# Design review of a nanobody against the YlbF family regulator from Alkalispirochaeta

Target, the YlbF family regulator: MTQELQQATEDLARALEQEELVREYQDASREFQENRELLTLRQEYTRLAQALHNKQIDGTLTQEDITGIRSLQSEMQNHPAMKSFLEVREKTVELLSATTHSISQVVGFDFSATAAPPSSCCG

Starting nanobody, numbered sequentially along the chain: QVQLVESGGGLVQAGGSLRLSCAASGSISFFDTMGWYRQAPGKQRELVAAIYGGVLTEYADSVKGRFTLSRDNAKNTVYLQMNSLKPEDTAVYYCNVERVRSYWGQGTQVTVSS

Backbone model:
Amino acid sequence: MTQELQQATEDLARALEQEELVREYQDASREFQENRELLTLRQEYTRLAQALHNKQIDGTLTQEDITGIRSLQSEMQNHPAMKSFLEVREKTVELLSATTHSISQVVGFDFSATAAPPSSCCG
Amino acid sequence: QVQLVESGGGLVQAGGSLRLSCAASGSISFFDTMGWYRQAPGKQRELVAAIYGGVLTEYADSVKGRFTLSRDNAKNTVYLQMNSLKPEDTAVYYCNVERVRSYWGQGTQVTVSS
């Protein structure tokens, strides 16, 4: 990477760091990861989904089981820390998408897709 | 923002089979519920199938035993295998991701001729 490209990349990174939305994302992400009530809900949801899958395999799954996991999902997704995190994340993705789109327009190819690791598909 | 890309729709004779695919891009977690809805002309959109936590499936009564939903977690893709298709299965099929809000694909037409 040339010195000029490296400097431009660092300038872009610093400009993004100055965005209020990026700071909001960092704060919301921390609250999402550290909120103990939400952590408990996420763990309980994961455990319940696997337990009910086992009941589905055994033929013992009931409609009450389905209602229960739907209720737990709703509680988790309506938790203030979850809602806040996902709303800020969507705005942050929009900002980053706009940034990569601008780069793509200048260079003449899809910047994000080209930078992504290729998926292995064929022998 | 979640983007959903559907494929696999088309025209098929009654008794035939189709496999729908929906690839999700963006930030999808296994906490998100993925699935399929359908809407026939003049009717309300109805649930066809959903998968919870990447493992637990739910089906509408009208498709139980004929349709199978599966998920490839590595690719964030869900598949709907539709067997023994009937003319009443004719509809636009929409991929859906449920989280804080619903995300929808553009829809893929499935037409079952008698």

All structures and outcomes here were computed from predicted complexes and their interfaces, not measured.

## L56Q

The CDR2 swap L56Q was predicted to be damaging. In the parent, here the starting nanobody, Leu56 nestled among the target's Leu52, Gln56, Leu61 and Ile69. The mutant could not be placed reliably, but a polar amide probably suited this largely hydrophobic patch poorly.

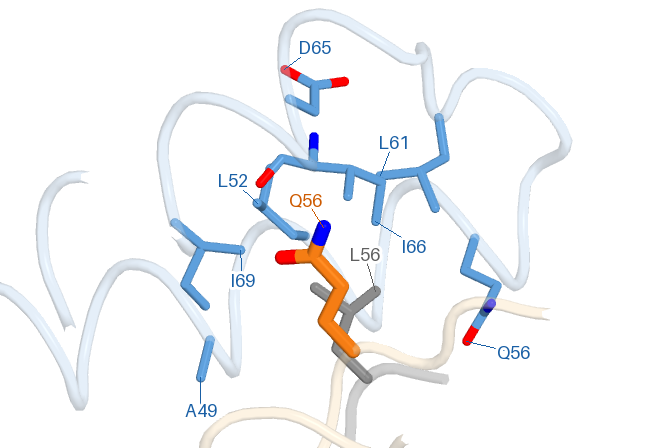
L56Q overlaid on the parent's pose, with the old side chain gray, the new one orange, and target residues including Leu52, Leu61 and Ile69 blue. The close-ups each come from a single predicted structure, whose polar contacts are dashed; the description keeps to bonds found in a majority of the models.

## G53L/V100R

Computed binding went down with G53L/V100R. The binder's Gly53 in CDR2 had hydrogen-bonded through its backbone to target Tyr45, while Val100 in CDR3 grazed target Gln77, Lys83 and Leu86. Crowding at Tyr45 or repulsion from Lys83 was plausible, but the pose was uncertain and neither swap was tested alone.

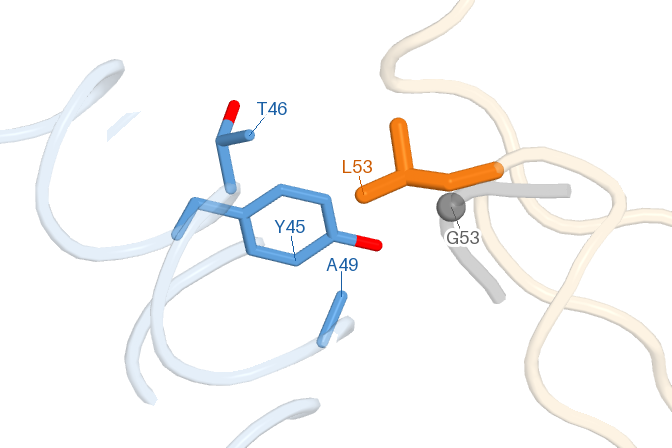
G53L beside target Tyr45, Thr46 and Ala49.

## G53Y/L56N

G53Y/L56N was a poorer predicted binder than the parent. It put a bulky ring where glycine had approached target Tyr45, and a short amide where leucine had met the hydrophobic patch. Either could have been responsible, and no dependable pose emerged to distinguish them.

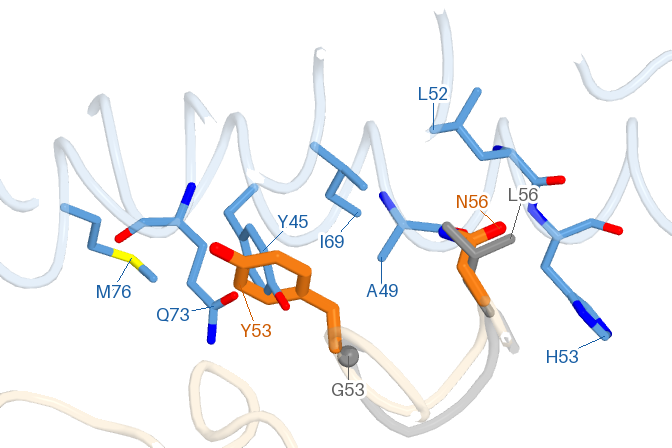
G53Y/L56N overlaid on the parent's pose, near target Tyr45, Leu52 and Ile69.

## Y103F

In CDR3, Y103F was predicted to be tolerated. Removing the hydroxyl reduced a hydrogen bond with target Glu90 to a glancing contact, and binder Ser27 stopped resting against target Arg89. Neither interaction appeared essential, and the parent was kept.

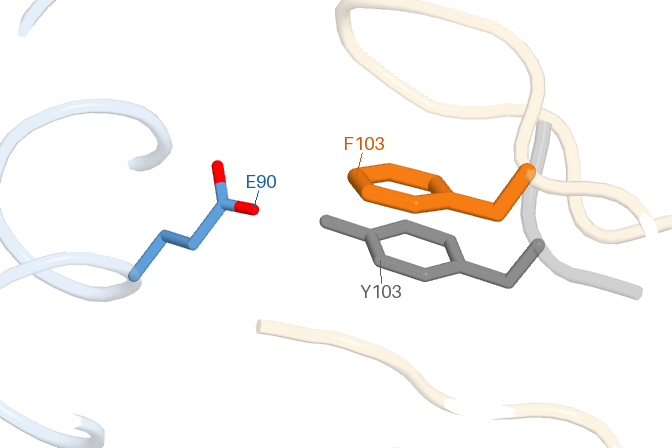
Y103F beside target Glu90.

## F31L

The CDR1 swap F31L left computed binding about level and was not adopted. Leucine lay against target Arg42, Tyr45 and Met76 as phenylalanine had, although binder Ser27 again lost its packing with target Arg89. An aliphatic side chain apparently could stand in for the ring.

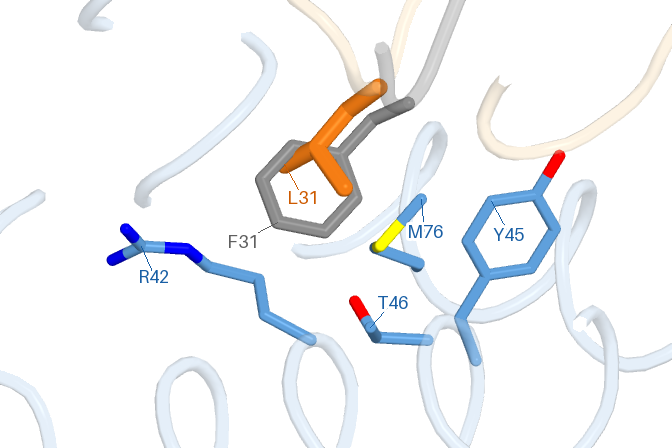
F31L among target Arg42, Tyr45, Thr46 and Met76.

## R101Y

R101Y made little difference to predicted binding, so the parent stayed. The binder's Arg101 in CDR3 had no consistent partner on the target, which may explain why its charge was dispensable. The mutant's own placement was uncertain.

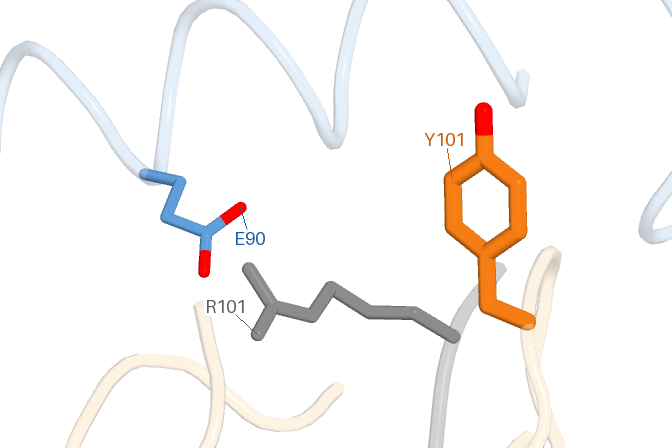
R101Y with target Glu90.

## R99N

R99N, also in CDR3, was predicted to be neutral. Arginine had only brushed target Gln77 and Leu86, whereas asparagine brought a backbone hydrogen bond to the former and closer packing with the latter. These contacts yielded no clear gain, and the swap was not kept.

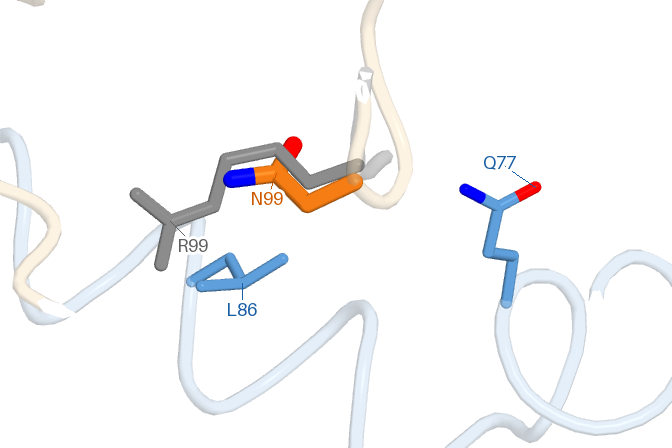
R99N beside target Gln77 and Leu86.

## T33I/Y52F

Computed binding went up sharply with T33I/Y52F, which became the parent. In CDR1, Ile33 lay against target Gln73, replacing threonine's hydrogen bond. In CDR2, Phe52 still leaned on target Ile69 and Arg70 but lacked tyrosine's hydrogen bond to that arginine, which gained a salt bridge with binder Glu98.

Glutamine and arginine both offer hydrocarbon stems for packing, and hydrogen bonds must repay the cost of shedding water. Nonpolar neighbours may therefore have fitted better while freeing Arg70 for a charged partner. Neither swap could be credited separately.

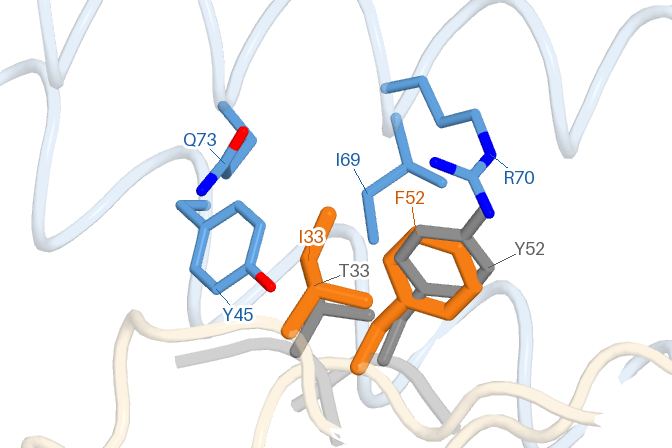
T33I/Y52F among target Tyr45, Ile69, Arg70 and Gln73.

## S29N/L56N

S29N/L56N was predicted to destabilize the complex severely. The binder's Ser29 in CDR1 had only skimmed target Arg89, whereas its Leu56 had occupied the hydrophobic patch. Given L56Q, losing leucine was the likelier cause, although the paired swaps and an unreliable pose left this unproven.

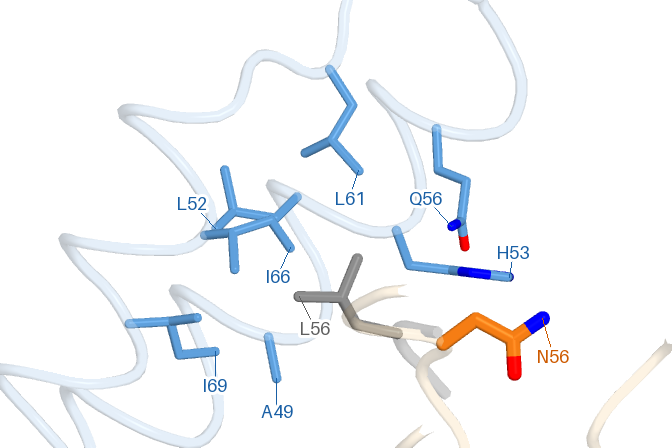
L56N overlaid on the parent's pose, near target Leu52, Gln56, Leu61 and Ile69.

## F52K

F52K was a far poorer predicted binder. The parent's ring had covered target Ile69 and Arg70, and the mutant found no convincing pose. Lysine presumably sacrificed that flat packing surface while bringing positive charge close to the arginine.

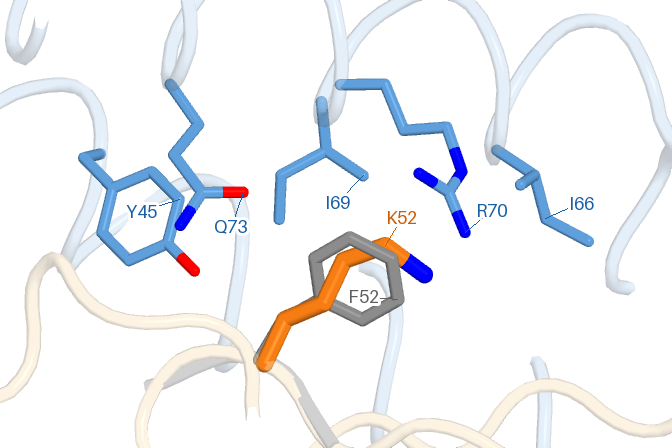
F52K near target Ile66, Ile69 and Arg70.

## R99K

With R99K, computed binding fell. Lysine kept arginine's charge and its faint contacts with target Gln73, Gln77 and Leu86, so local contacts did not explain the result. Elsewhere, binder Ser27 and Tyr103 lost hydrogen bonds to target Arg89 and Glu90, and binder Phe30 eased off target Thr46. Those losses may have outweighed new contacts from binder Asp32 and Phe52 to target Gln77 and Ile66, respectively.

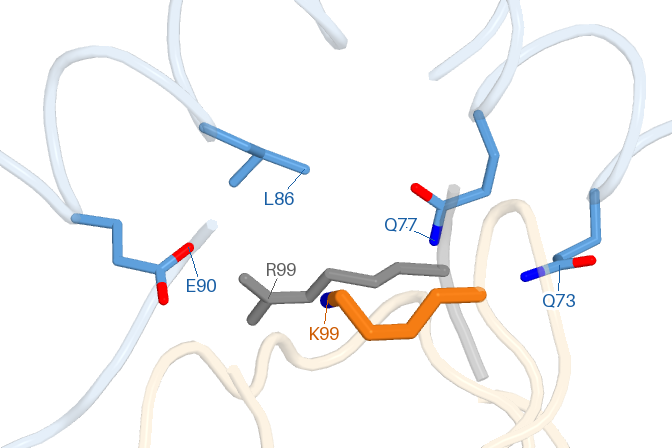
R99K with target Gln73, Gln77, Leu86 and Glu90.

## F52P

F52P was predicted to be highly damaging. Proline removed the ring that had met target Ile69 and Arg70, and may also have distorted the CDR2 backbone. No trustworthy pose was obtained, but together with F52K the result suggested a need for broad nonpolar packing here.

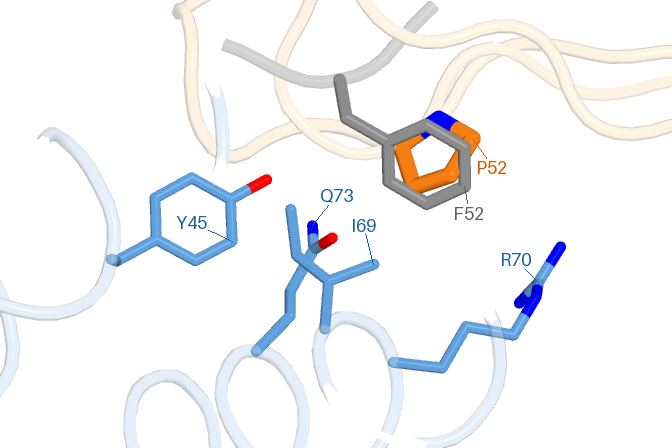
F52P near target Tyr45, Ile69, Arg70 and Gln73.

## F31Y

F31Y was predicted to be advantageous and was carried forward. Tyrosine retained the packing against target Arg42, Tyr45 and Met76, reached Met82, and hydrogen-bonded to Arg42, with backbone bonds to Gln73 and Gln77. Binder Asp32 gained a hydrogen bond to target Gln77 and binder Arg99 settled against it, while binder Tyr103 lost its bond to target Glu90. Since leucine had merely matched phenylalanine, the benefit plausibly came from adding a polar tip while preserving the packing.

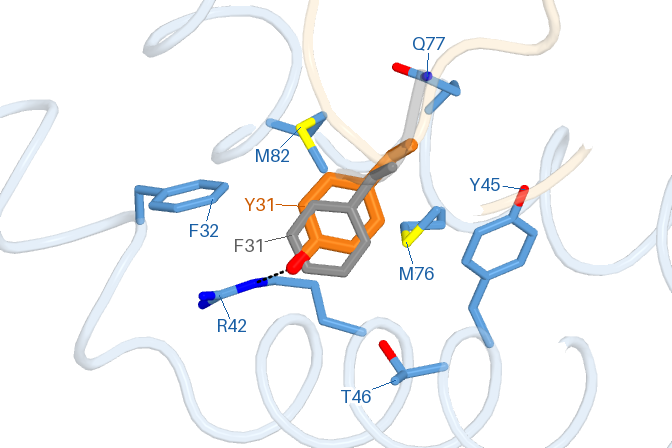
F31Y among target Arg42, Tyr45, Met76, Gln77 and Met82.

## F30I

The CDR1 swap F30I gave a better predicted binder, which became the parent. Both phenylalanine and isoleucine made only marginal contact with target Tyr45 and Thr46, so the contacts did not account for the gain.

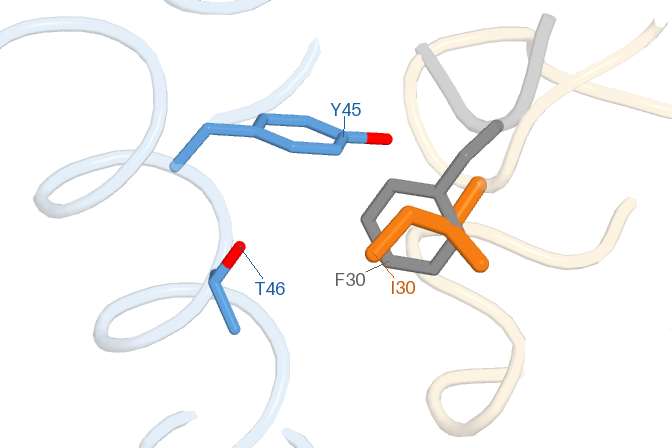
F30I beside target Tyr45 and Thr46.

## I30V/D32T

Computed binding dropped steeply with I30V/D32T. In the binder, Val30 no longer reached target Thr46, and Thr32 had no stable contact where aspartate had hydrogen-bonded to target Gln77. Binder Tyr31 also lost its backbone bond to that glutamine. Disruption of this polar network was a reasonable explanation, though the shorter side chain at position 30 could have contributed.

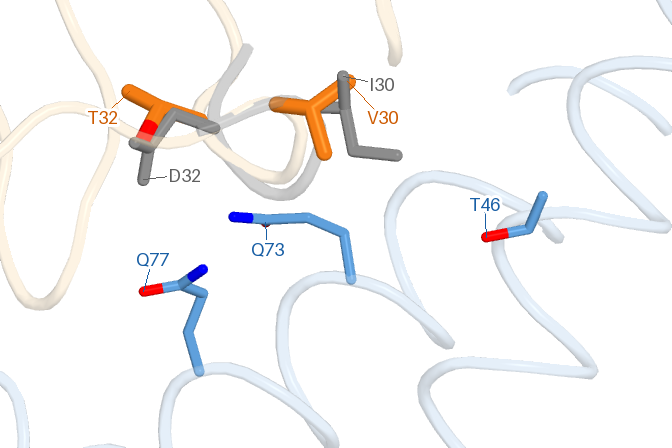
I30V/D32T with target Thr46, Gln73 and Gln77.

## E58D

In CDR2, E58D was predicted to be tolerated but was not retained. The shorter acid stayed against target Ile66 and gave up the salt bridge to target Arg70. Binder Glu98, which also paired with that arginine, may have made the bridge dispensable.

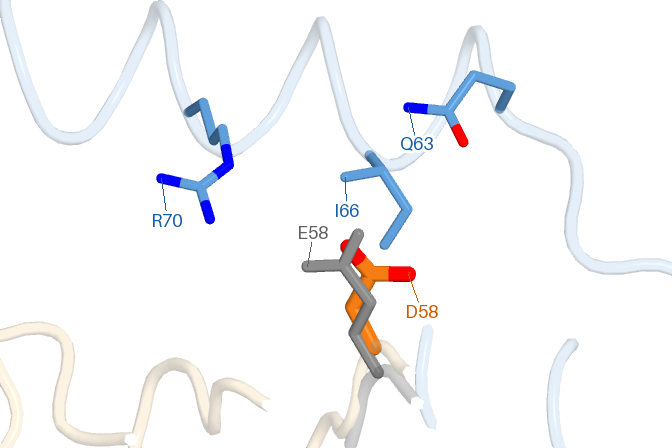
E58D near target Gln63, Ile66 and Arg70.

## V55S

V55S left predicted binding essentially unchanged, and the parent stood. The CDR2 valine had contacted target Ala49 and His53, with a backbone hydrogen bond to the latter, while serine kept only the His53 packing. Binder Gly53 lost its bond to target Tyr45, but binder Leu56 gained contact with target His53, perhaps compensating.

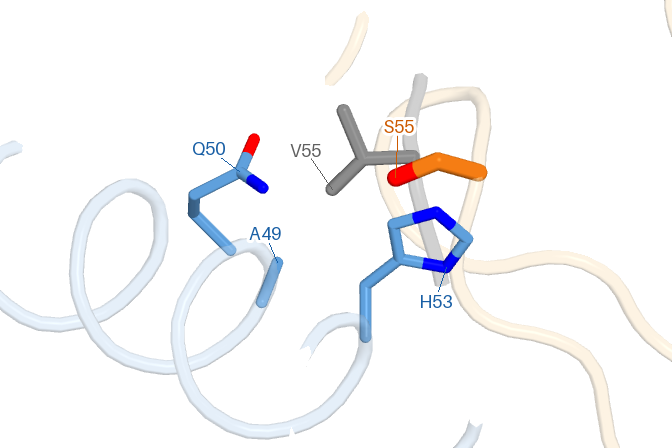
V55S beside target Ala49, Gln50 and His53.

## F30I/F31Y/T33I/Y52F

The best design overall carried F30I/F31Y/T33I/Y52F. It was a far better predicted binder than the starting nanobody, with an interface modelled at moderate confidence.

Final sequence: QVQLVESGGGLVQAGGSLRLSCAASGSISIYDIMGWYRQAPGKQRELVAAIFGGVLTEYADSVKGRFTLSRDNAKNTVYLQMNSLKPEDTAVYYCNVERVRSYWGQGTQVTVSS

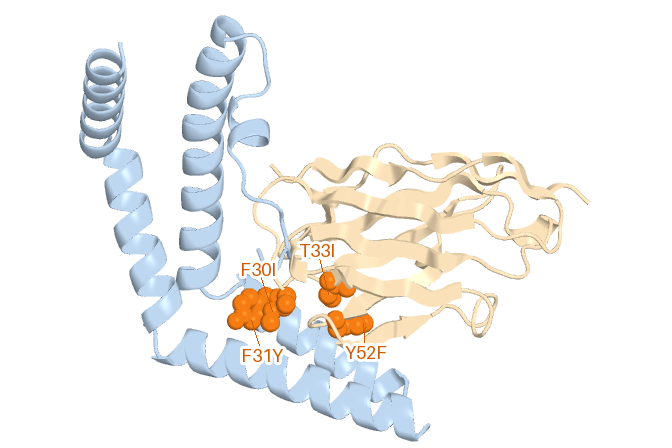
The whole final complex, with the target pale blue, the binder pale orange and the F30I/F31Y/T33I/Y52F side chains as orange spheres.

## What the predictions favored

The predictions favored nonpolar packing from CDR1 and CDR2, supported by selected polar contacts. In CDR1, this meant Tyr31 against target Arg42, Tyr45 and Met76, isoleucine at position 30 for unclear reasons, and probably Asp32 to bond with target Gln77. Binder Ile33 and Phe52 were favored as a pair over target Ile69, Arg70 and Gln73, with binder Glu98 supplying a countercharge to the arginine. Binder position 56 called for a hydrophobic side chain such as leucine against target Leu52, Leu61 and Ile69.

On the binder, the predictions argued against polar amides at 56, lysine or proline at 52, lysine at 99, and the I30V/D32T pair. Bulky replacements for Gly53 were suspect, though seen only in double mutants. Ser55, Asp58, Asn99, Tyr101 and Phe103 were each tolerated in the parent of the time, suggesting room for variation at those positions but no predicted gain in binding.